Reading an antibody interface with a DUF2489 domain-containing protein

A lone tyrosine sat among the small, polar and charged side chains of a mostly helical site on the target, a DUF2489 domain-containing protein from Gammaproteobacteria. An antibody Fv directed at this site was altered step by step, each time starting from the running best. Every structure and every effect on binding was a computational prediction, and none was measured.

Target sequence: MDRIFTNESELKRYASKAIELAGSLLESDADYLENVLELNSIGNRLVGEVWETEFHVFGVIASDTDHLPTKRVRPLCSATMLEKSDDELREIISSYRTEVSDACRRILSKYQNV

Starting Fv: VH: QVQLVESGGGLIQPGGSLRLSCAASGFNLRHHSMSWVRQAPGKGLEWVSVITGRGNTYYADSVKGRFTISRDNSKNTLYLQMNSLRAEDTAVYYCARAKLFTTTLLYWGQGTLVTVSS VL: QSALTQPPSASGSPGQSVTISCTGTSSNIGGGNYVSWYQQHPGKAPKLMIYEDSTRLSGVPDRFSGSKSGNTASLTVSGLQAEDEADYYCSSDVDSSYILVFGGGTKLTVL

Structure prediction before any mutation:
């Protein structure tokens, strides 16, 4: 896997954001999916392709949740549709909690001094 | 909730064939290494086979050439085709999902019994 | 036979500590391989307790601890309780081979 970044300033910026998001996921379920999706995007920038890296699980979750309504789409959905979607999301989060926690800890360790 | 439900076990004569299924829910099977592990009555755990997220397959020497692991991602189901069955294949067969990138078996089904008897 | 050697049984009284060993070689434990521990109650599926030598799965009581030194991994159960009576299996997490090996299992009895 190749790094996308070619300069230190961008590397530090994305590494700092990755640390912030990883810490948030370890402490709370608030904005869980949004934080996971952003870590997937940041992972693609930091390592080029997330598969078989510390970012792998975020790519898996992004793939498994791509049919769920985004924040932008939610106001257009019925309450019943949102309840069903949110129930499915909770199951996905529960299914990957071990992998997400481990990935977040590896990110904190790897990028703490970048 | 992650669930793995095995089915297809039963009584079969030596030399026979049987196909086990493992229906997965709560996650998409396509991303994961999935293993079969068996346990003969009163005995320990024996790893049987794995199919990786990329589709590569590996087998224990005791079953190589007779068993085939496969999956159908559209049905979210793992399979174990067992041919040329022997008495020593008698066991409870578990399906298990590995932790991503590892052989560590994070989630297990409750098993299905295969009895190979004359 | 099992590539990883465990004692076939272990026992302790409530409140005591018991250590279960898992001995292999430099190729399956001593070479930096990750060891996992599984608990199995009678008639139930195994469940993961410890992975990566010493990391407890969420929800596993902290009286369960894992360690590894040289070619031997150990599971220690402190403050034994009746529900800890079960079979315990070690395994080697060999990433490069995808081949999983189990120890022969240890029946833990709480006296």
């Amino acid at each position: 896997m190749d790094r996308i970044f070619t300069n230190e300033s961008e590397l530090k910026r994305y590494a700092s954001k990755a640390i912030e998001l990883a810490g948030s996921l370890l402490e709370s379920d608030a904005d869980y999916l949004e934080n996971v999706l952003e870590l997937n995007s940041i992972g693609n920038r930091l390592v080029g392709e997330v598969w078989e890296t510390e970012f792998h699980v975020f790519g898996v979750i992004a793939s498994d949740t791509d049919h769920l309504p985004t924040k932008r789409v939610r106001p257009l959905c019925s309450a019943t549709m949102l309840e069903k979607s949110d129930d499915e999301l909770r199951e996905i989060i529960s299914s990957y909690r071990t992998e997400v926690s481990d990935a977040c800890r590896r990110i904190l360790s790897k990028y703490q001094n970048v | 909730q992650v669930q793995l439900v095995e089915s297809g076990g039963g009584l079969i004569q030596p030399g026979g064939s049987l196909r086990l299924s493992c229906a997965a829910s709560g996650f998409n099977l396509r991303h994961h290494s999935m293993s079969w592990v068996r346990q003969a009555p009163g005995k320990g755990l024996e790893w049987v086979s794995v199919i990786t997220g990329r589709g590569n397959t590996y087998y224990a020497d005791s079953v190589k050439g007779r068993f085939t692991i496969s999956r159908d991602n559209s049905k979210n189901t793992l399979y174990l085709q067992m041919n040329s069955l022997r008495a020593e294949d008698t066991a409870v067969y578990y399906c298990a999902r590995a932790k991503l990138f590892t052989t560590t078996l994070l989630y297990w089904g409750q098993g299905t019994l295969v009895t190979v008897s004359s | 036979q099992s590539a990883l050697t465990q004692p076939p049984s272990a026992s302790g009284s409530p409140g005591q500590s018991v250590t279960i060993s898992c001995t292999g070689t430099s190729s399956n434990i001593g070479g930096g391989n990750y060891v996992s521990w599984y608990q199995q109650h009678p008639g139930k599926a195994p469940k993961l307790m410890i992975y990566e030598d010493s990391t407890r799965l969420s929800g596993v009581p902290d009286r369960f601890s894992g360690s590894k030194s040289g070619n031997t991994a150990s599971l220690t159960v402190s403050g034994l309780q009746a529900e800890d009576e079960a079979d315990y299996y070690c395994s080697s997490d060999v990433d490069s081979s995808y081949i999983l090996v189990f120890g022969g299992g240890t029946k833990l009895t709480v006296l």

Numbering ran sequentially along each chain, and residues without a heavy-chain or light-chain label belonged to the target. In the starting model, the tyrosine, Y96, hydrogen-bonded to heavy-chain H32. The first heavy-chain loop also engaged target D64, the third met target V57, V60 and E99, and the light chain lay against target T98 and D102.

Step 1 introduced heavy-chain A98V and L100F, and the predicted affinity rose. Heavy-chain L100 had rested against target V57, V60 and E99, with a backbone hydrogen bond to E99. Phenylalanine lost that bond but also reached target H56 and Y96. The new valine made no lasting contact, and heavy-chain K99 stopped packing against target E99 and D102. Wider coverage of a partly nonpolar patch may have helped, although neither substitution was tested alone. Both were carried forward.

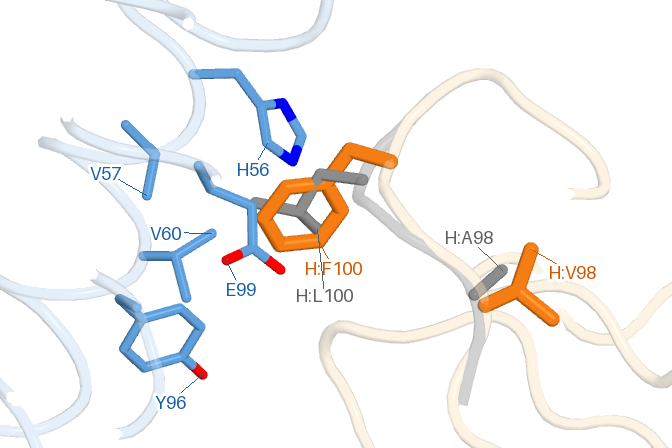
Heavy-chain L100F and A98V near target H56, V57, V60, Y96 and E99, with old side chains in gray, new ones in orange and target residues in blue. Throughout, dashed lines are the polar contacts of just the one model drawn; some don't hold up in repeat predictions, and the text doesn't count them.

Step 2 set heavy-chain H32Y and Y107T and light-chain Y51N against the running best, and the prediction was far worse. Heavy-chain H32 had packed against and hydrogen-bonded to target Y96, as light-chain Y51 had with target D102. A bulkier ring and a shorter amide may have spoiled those pairings, but the variant could not be placed reliably. It was discarded.

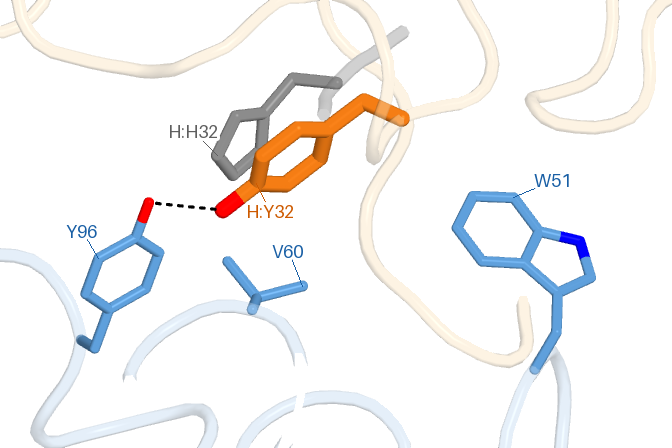
Heavy-chain H32Y with target W51, V60 and Y96.

In step 3, the modelled affinity of a variant with heavy-chain N28R and Y107V and light-chain Y51R declined. The heavy-chain arginine formed a salt bridge with target D66, and the light-chain arginine replaced a hydrogen bond to D102 with a salt bridge. The valine made no steady contact. Elsewhere, hydrogen bonds from heavy-chain G26 to target S95 and from heavy-chain R30 to target S63 disappeared. The new charge pairs apparently did not repay the losses, and the running best stood.

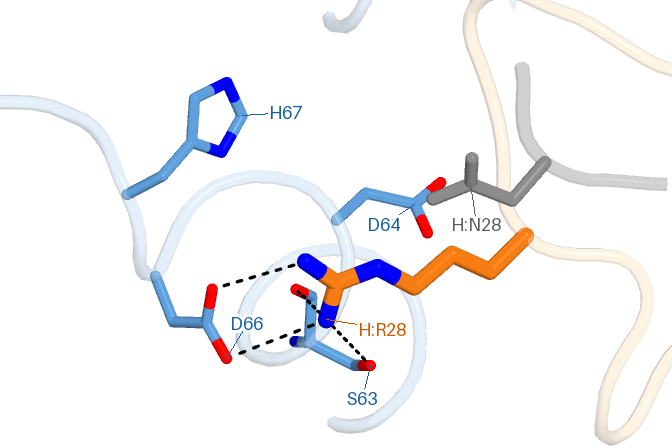
Heavy-chain N28R with target S63, D64, D66 and H67.

With heavy-chain K99M, F100L and F101I introduced into the third loop in step 4, the predicted affinity rose. The lysine had paired with target D102 but sat near the positive R106, whereas neutral methionine lay against E99 and D102. Leucine regained the backbone hydrogen bond to target E99 while keeping H56 and Y96. Isoleucine retained its predecessor's contacts with target E52 and H56 and added T53 and R106. Less repulsion and a closer fit may both have contributed, and all three substitutions were kept.

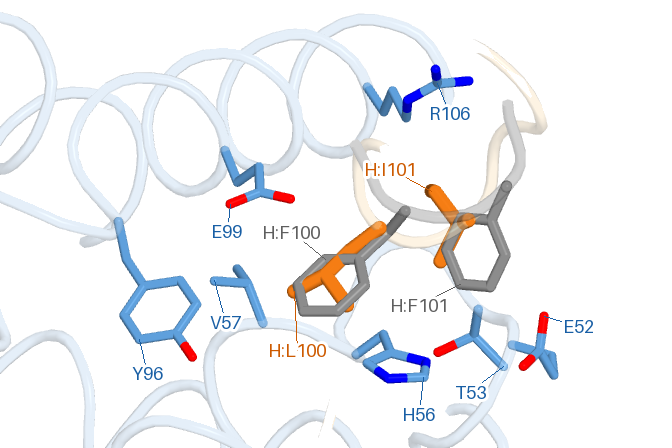
Heavy-chain F100L and F101I with target E52, T53, H56, V57, Y96, E99 and R106.

Step 5 compared heavy-chain I101V and L106F with the new running best, and predicted binding was far worse. Valine, one carbon smaller, kept target T53 and H56 but lost E52 and R106. Phenylalanine met target T98 and E99 just as leucine had, while heavy-chain V2 and G26 let go of target S95. Either the shorter reach or the added bulk could have been responsible, and neither change was kept.

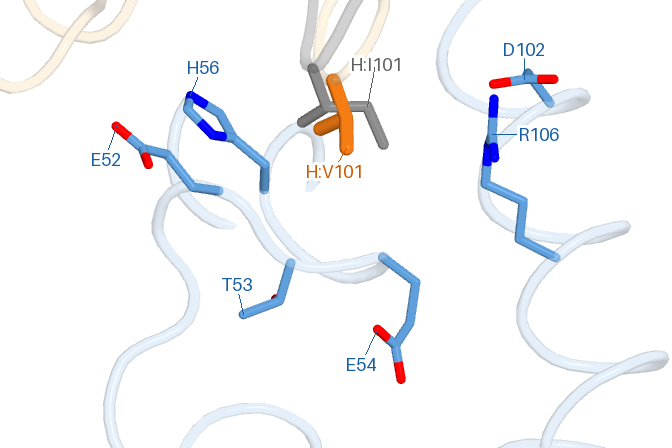
Heavy-chain I101V with target E52, T53, H56 and R106.

In step 6, the computed affinity of the light-chain T55E, L57I and D93N variant declined steeply. The glutamate only grazed target R105, isoleucine took over leucine's contact with T98, and the asparagine made no lasting contact. The antibody shifted, however, and heavy-chain V2 and G26 lost target S95. The local contacts did not explain that movement. The variant was dropped.

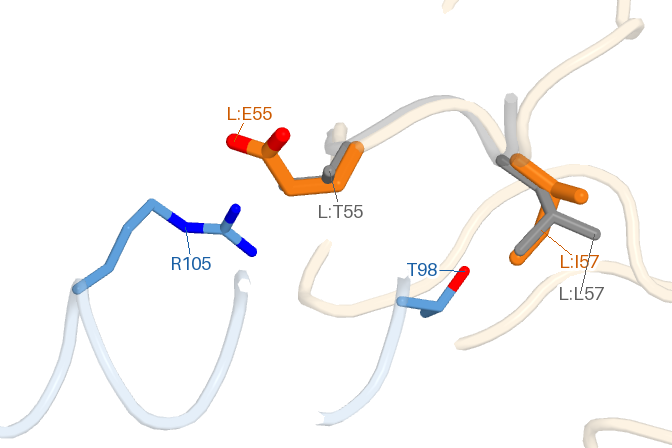
Light-chain L57I and T55E with target T98 and R105, the old binder laid onto the new pose.

With heavy-chain L100F and I101V introduced in step 7, the predicted affinity fell. Phenylalanine added target V60 but again gave up the backbone bond to E99, and valine lost target E52 and H56. Heavy-chain M99 also drew away from target E99. The same phenylalanine had been part of a gain in step 1, so the cost may have come from the valine or from the altered neighbors. The running best was unchanged.

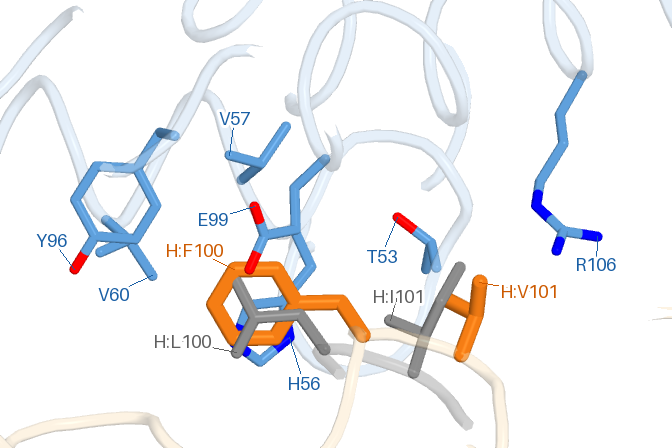
Heavy-chain L100F and I101V with target T53, H56, V57, V60, Y96, E99 and R106.

Step 8 weighed light-chain N28D and T55E against the running best, and the two designs were predicted to be about equivalent. Neither original side chain had a steady contact. The aspartate gained none and the glutamate merely brushed target R105, so the added charges seemed to have little to act on. Neither was carried forward.

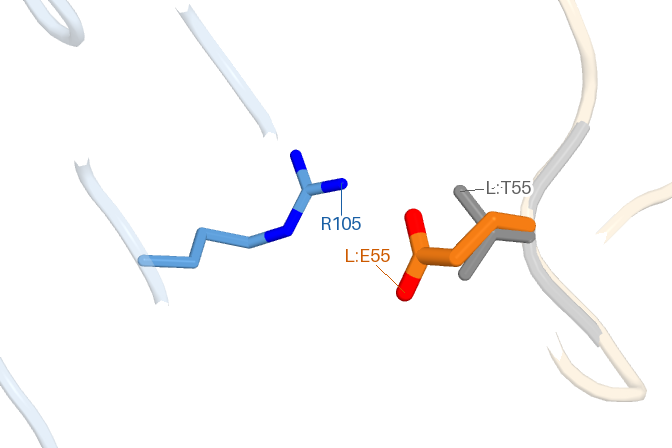
Light-chain T55E with target R105, the old binder laid onto the new pose.

In step 9, a variant bearing heavy-chain F27M and L106F and light-chain Y51F declined sharply in modelled affinity. No dependable complex emerged, leaving the cause uncertain. Light-chain Y51 had hydrogen-bonded to target D102, and phenylalanine lacked the hydroxyl for that. Heavy-chain F27 had only skimmed target S95 and Y96, while heavy-chain L106F, over target T98 and E99, had now figured in two large losses. All three were set aside.

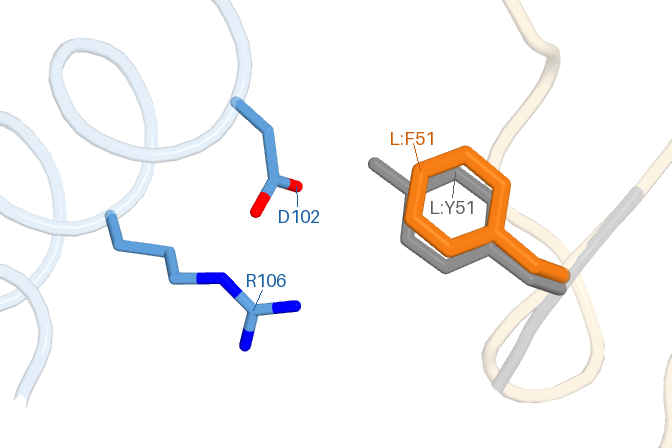
Light-chain Y51F with target D102 and R106, the variant laid onto the earlier design's pose.

With heavy-chain R97D and V98G introduced in step 10, the predicted affinity fell a long way. The arginine had hydrogen-bonded to the side chain and backbone of target S95 and formed a salt bridge with E99, which the valine scarcely reached. Aspartate would be expected to repel that glutamate, and glycine may have loosened the base of the loop. The structure was too uncertain to confirm either idea, and the pair was rejected.

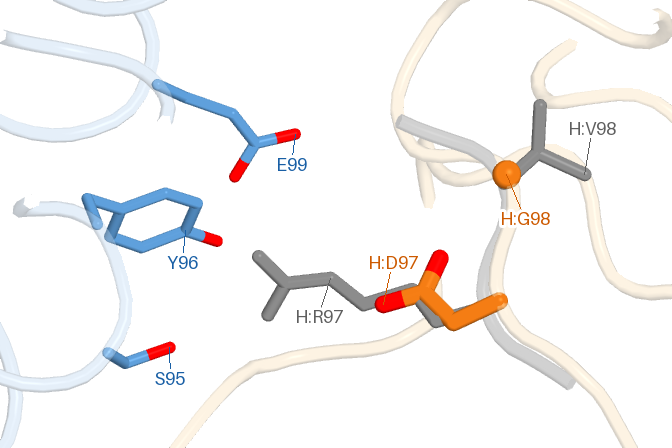
Heavy-chain R97D and V98G with target S95, Y96 and E99, the variant laid onto the earlier design's pose.

Step 11 tried heavy-chain I101G and T104A with light-chain S96N, and the prediction was far worse than for the running best. The antibody settled in a different orientation, with the glycine backbone bonded to target N40 and the asparagine just reaching D66. The alanine, like the threonine before it, had no steady partner. Removing the isoleucine that had lain against target E52, T53, H56 and R106 plausibly unseated the loop. Nothing was retained.

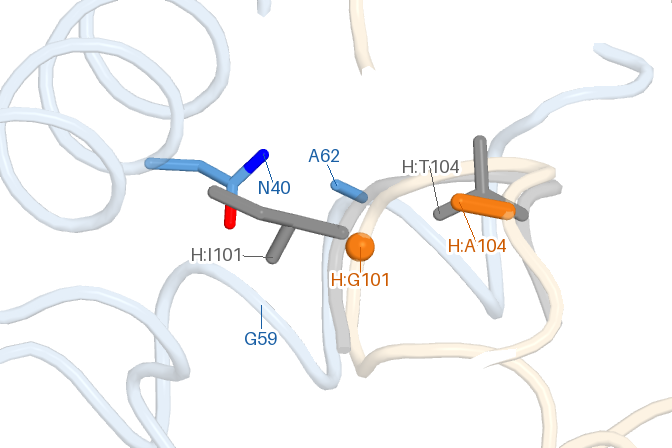
Heavy-chain I101G and T104A with target N40, G59 and A62, the old binder laid onto the new pose.

In step 12, the computed affinity of the heavy-chain H31R, H32R and R97D variant dropped far below the running best. The histidines had hydrogen-bonded to target D64 and Y96 and packed against V60 and Y96. Long arginines may have fitted those places poorly, and the charge facing target E99 was again reversed. Without a trustworthy structure these causes remained conjecture, and the variant was discarded.

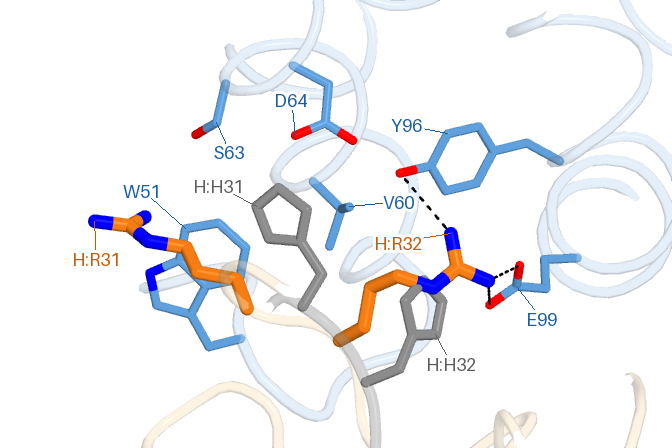
Heavy-chain H31R and H32R with target V60, S63, D64, Y96 and E99.

With heavy-chain R30T and Y107N and light-chain L57M introduced in step 13, the predicted affinity fell steeply. Threonine could not reproduce the salt bridge from heavy-chain R30 to target D64. Heavy-chain Y107 had lightly touched target S95 and T98, and light-chain L57 had rested on that same T98. The new contacts could not be established, and the running best stayed.

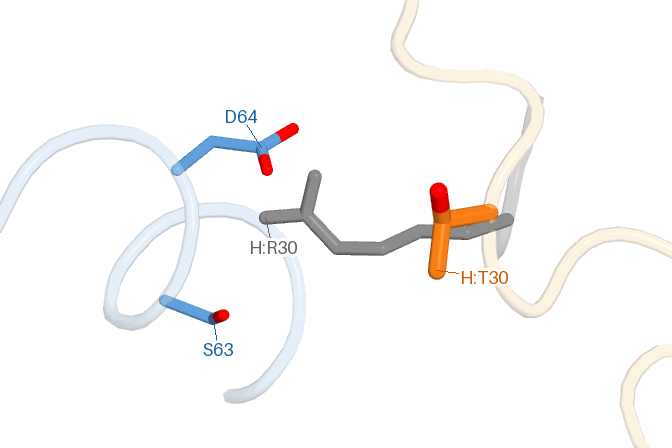
Heavy-chain R30T with target S63 and D64, the variant laid onto the earlier design's pose.

Step 14 matched heavy-chain V98F, M99R and I101R against the running best, and predicted binding was far worse. The variant had no reliable placement. Both arginines replaced nonpolar side chains that had packed against the target, and despite the nearby acids they may have been repelled by target R106. The phenylalanine may also have crowded the loop. None was kept.

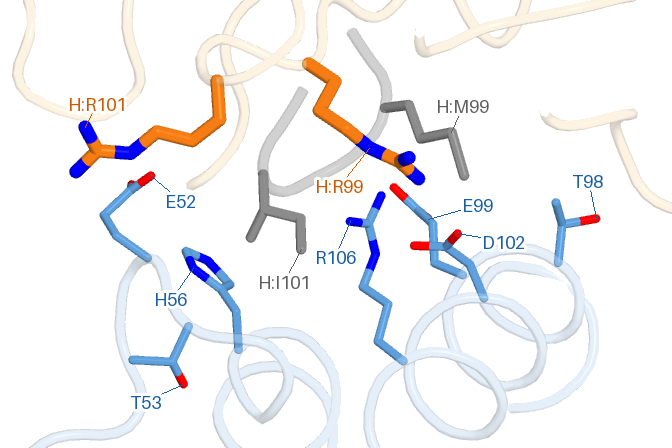
Heavy-chain I101R and M99R with target E52, H56, E99, D102 and R106, the variant laid onto the earlier design's pose.

In step 15, the modelled affinity of the heavy-chain G26A, L100M and T102V variant declined. Alanine kept the backbone bond to target S95 and added contact with E91. Methionine preserved leucine's contacts and added target V60, while valine, like threonine, only grazed R106. Elsewhere, heavy-chain H31 switched its hydrogen bond from target D64 to S63, heavy-chain I101 lost target H56, and light-chain E52 approached the like-charged target D102. These indirect effects may have outweighed the extra packing, and the variant was dropped.

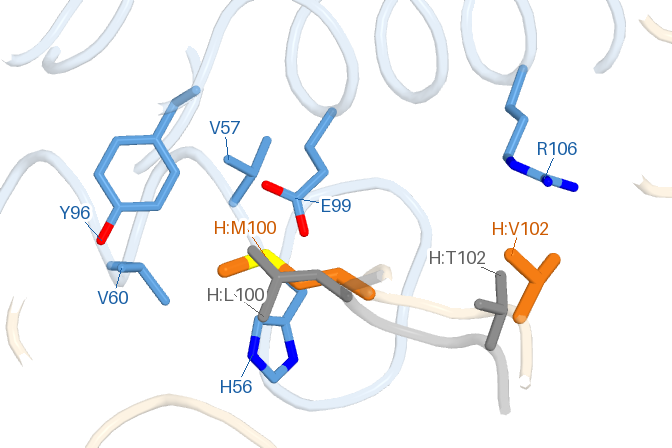
Heavy-chain L100M and T102V with target H56, V57, V60, Y96, E99 and R106.

With heavy-chain H31M and light-chain Y51R introduced in step 16, the predicted affinity fell sharply. The histidine had hydrogen-bonded to target D64 and the tyrosine to D102. Methionine could not replace the first bond, and the arginine had already accompanied a decline in step 3. The complex was too uncertain to show what either did, and neither was carried forward.

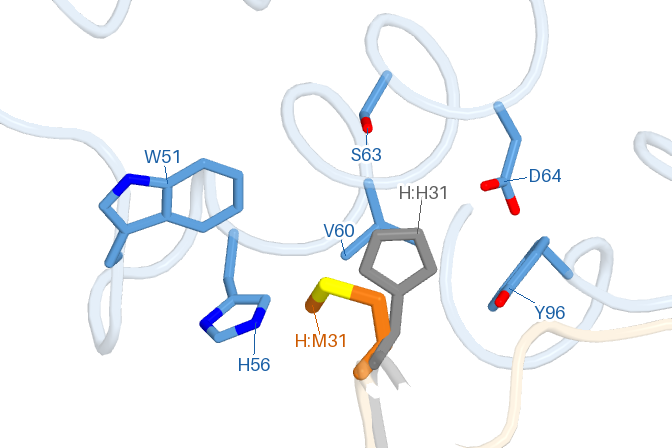
Heavy-chain H31M with target H56, V60, S63 and D64, the variant laid onto the earlier design's pose.

Step 17 set heavy-chain G53D and light-chain T55E and V94I against the running best, and the prediction was better. None of the original residues had steadily touched the target. Light-chain E55 now packed against target R105 and formed a salt bridge with it, unlike in steps 6 and 8. The isoleucine made no lasting contact, and the aspartate sat near the like-charged target E52. The bridge was the most visible explanation, though the accompanying substitutions may have enabled it. All three were kept.

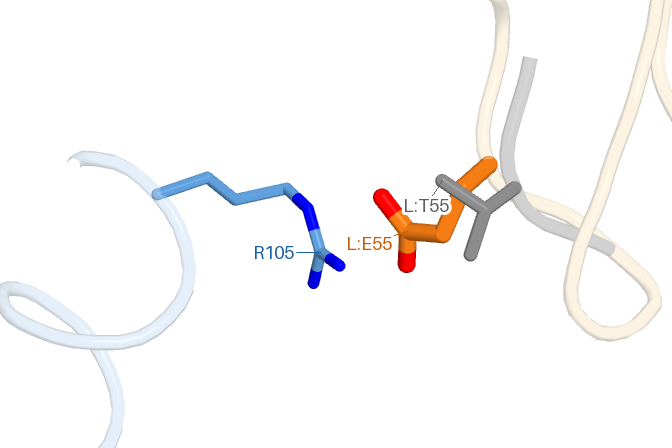
Light-chain T55E with target R105.

That design was the best overall and was predicted to bind far better than the start. It carried heavy-chain G53D, A98V, K99M and F101I with light-chain T55E and V94I.

Final Fv: VH: QVQLVESGGGLIQPGGSLRLSCAASGFNLRHHSMSWVRQAPGKGLEWVSVITDRGNTYYADSVKGRFTISRDNSKNTLYLQMNSLRAEDTAVYYCARVMLITTTLLYWGQGTLVTVSS VL: QSALTQPPSASGSPGQSVTISCTGTSSNIGGGNYVSWYQQHPGKAPKLMIYEDSERLSGVPDRFSGSKSGNTASLTVSGLQAEDEADYYCSSDIDSSYILVFGGGTKLTVL

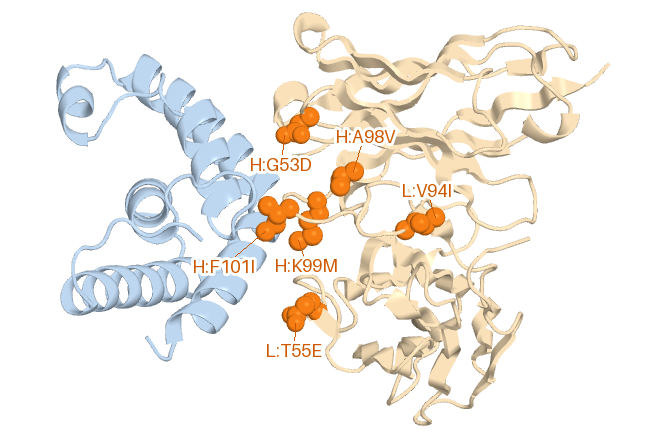
The whole final complex, with the target in pale blue, the binder in pale orange and side chains that differed from the start as orange spheres.

Taken together, the predictions favored a nonpolar third heavy-chain loop surrounded by polar partners, although every preference was inferred from grouped substitutions. The loop did best with medium-sized aliphatic side chains: heavy-chain M99 on target E99 and D102, heavy-chain L100 on target H56, V57 and Y96, heavy-chain I101 among target E52, H56 and R106, and heavy-chain L106 on target T98 and E99. Around it, the favored design kept the positive heavy-chain R97 for target S95 and E99, heavy-chain N28, R30 and H31 for target D64, and hydrogen-bonding rings at heavy-chain H32 and light-chain Y51 for target Y96 and D102. Acidic light-chain E55 and E52 met target R105 and R106.

The predictions disfavored variants that reversed the charge of heavy-chain R97, shrank heavy-chain I101, enlarged heavy-chain L106, put arginines near target R106 or replaced the hydrogen-bonding rings. They favored adding contacts while leaving the existing bonds to target D64, S95 and Y96 in place.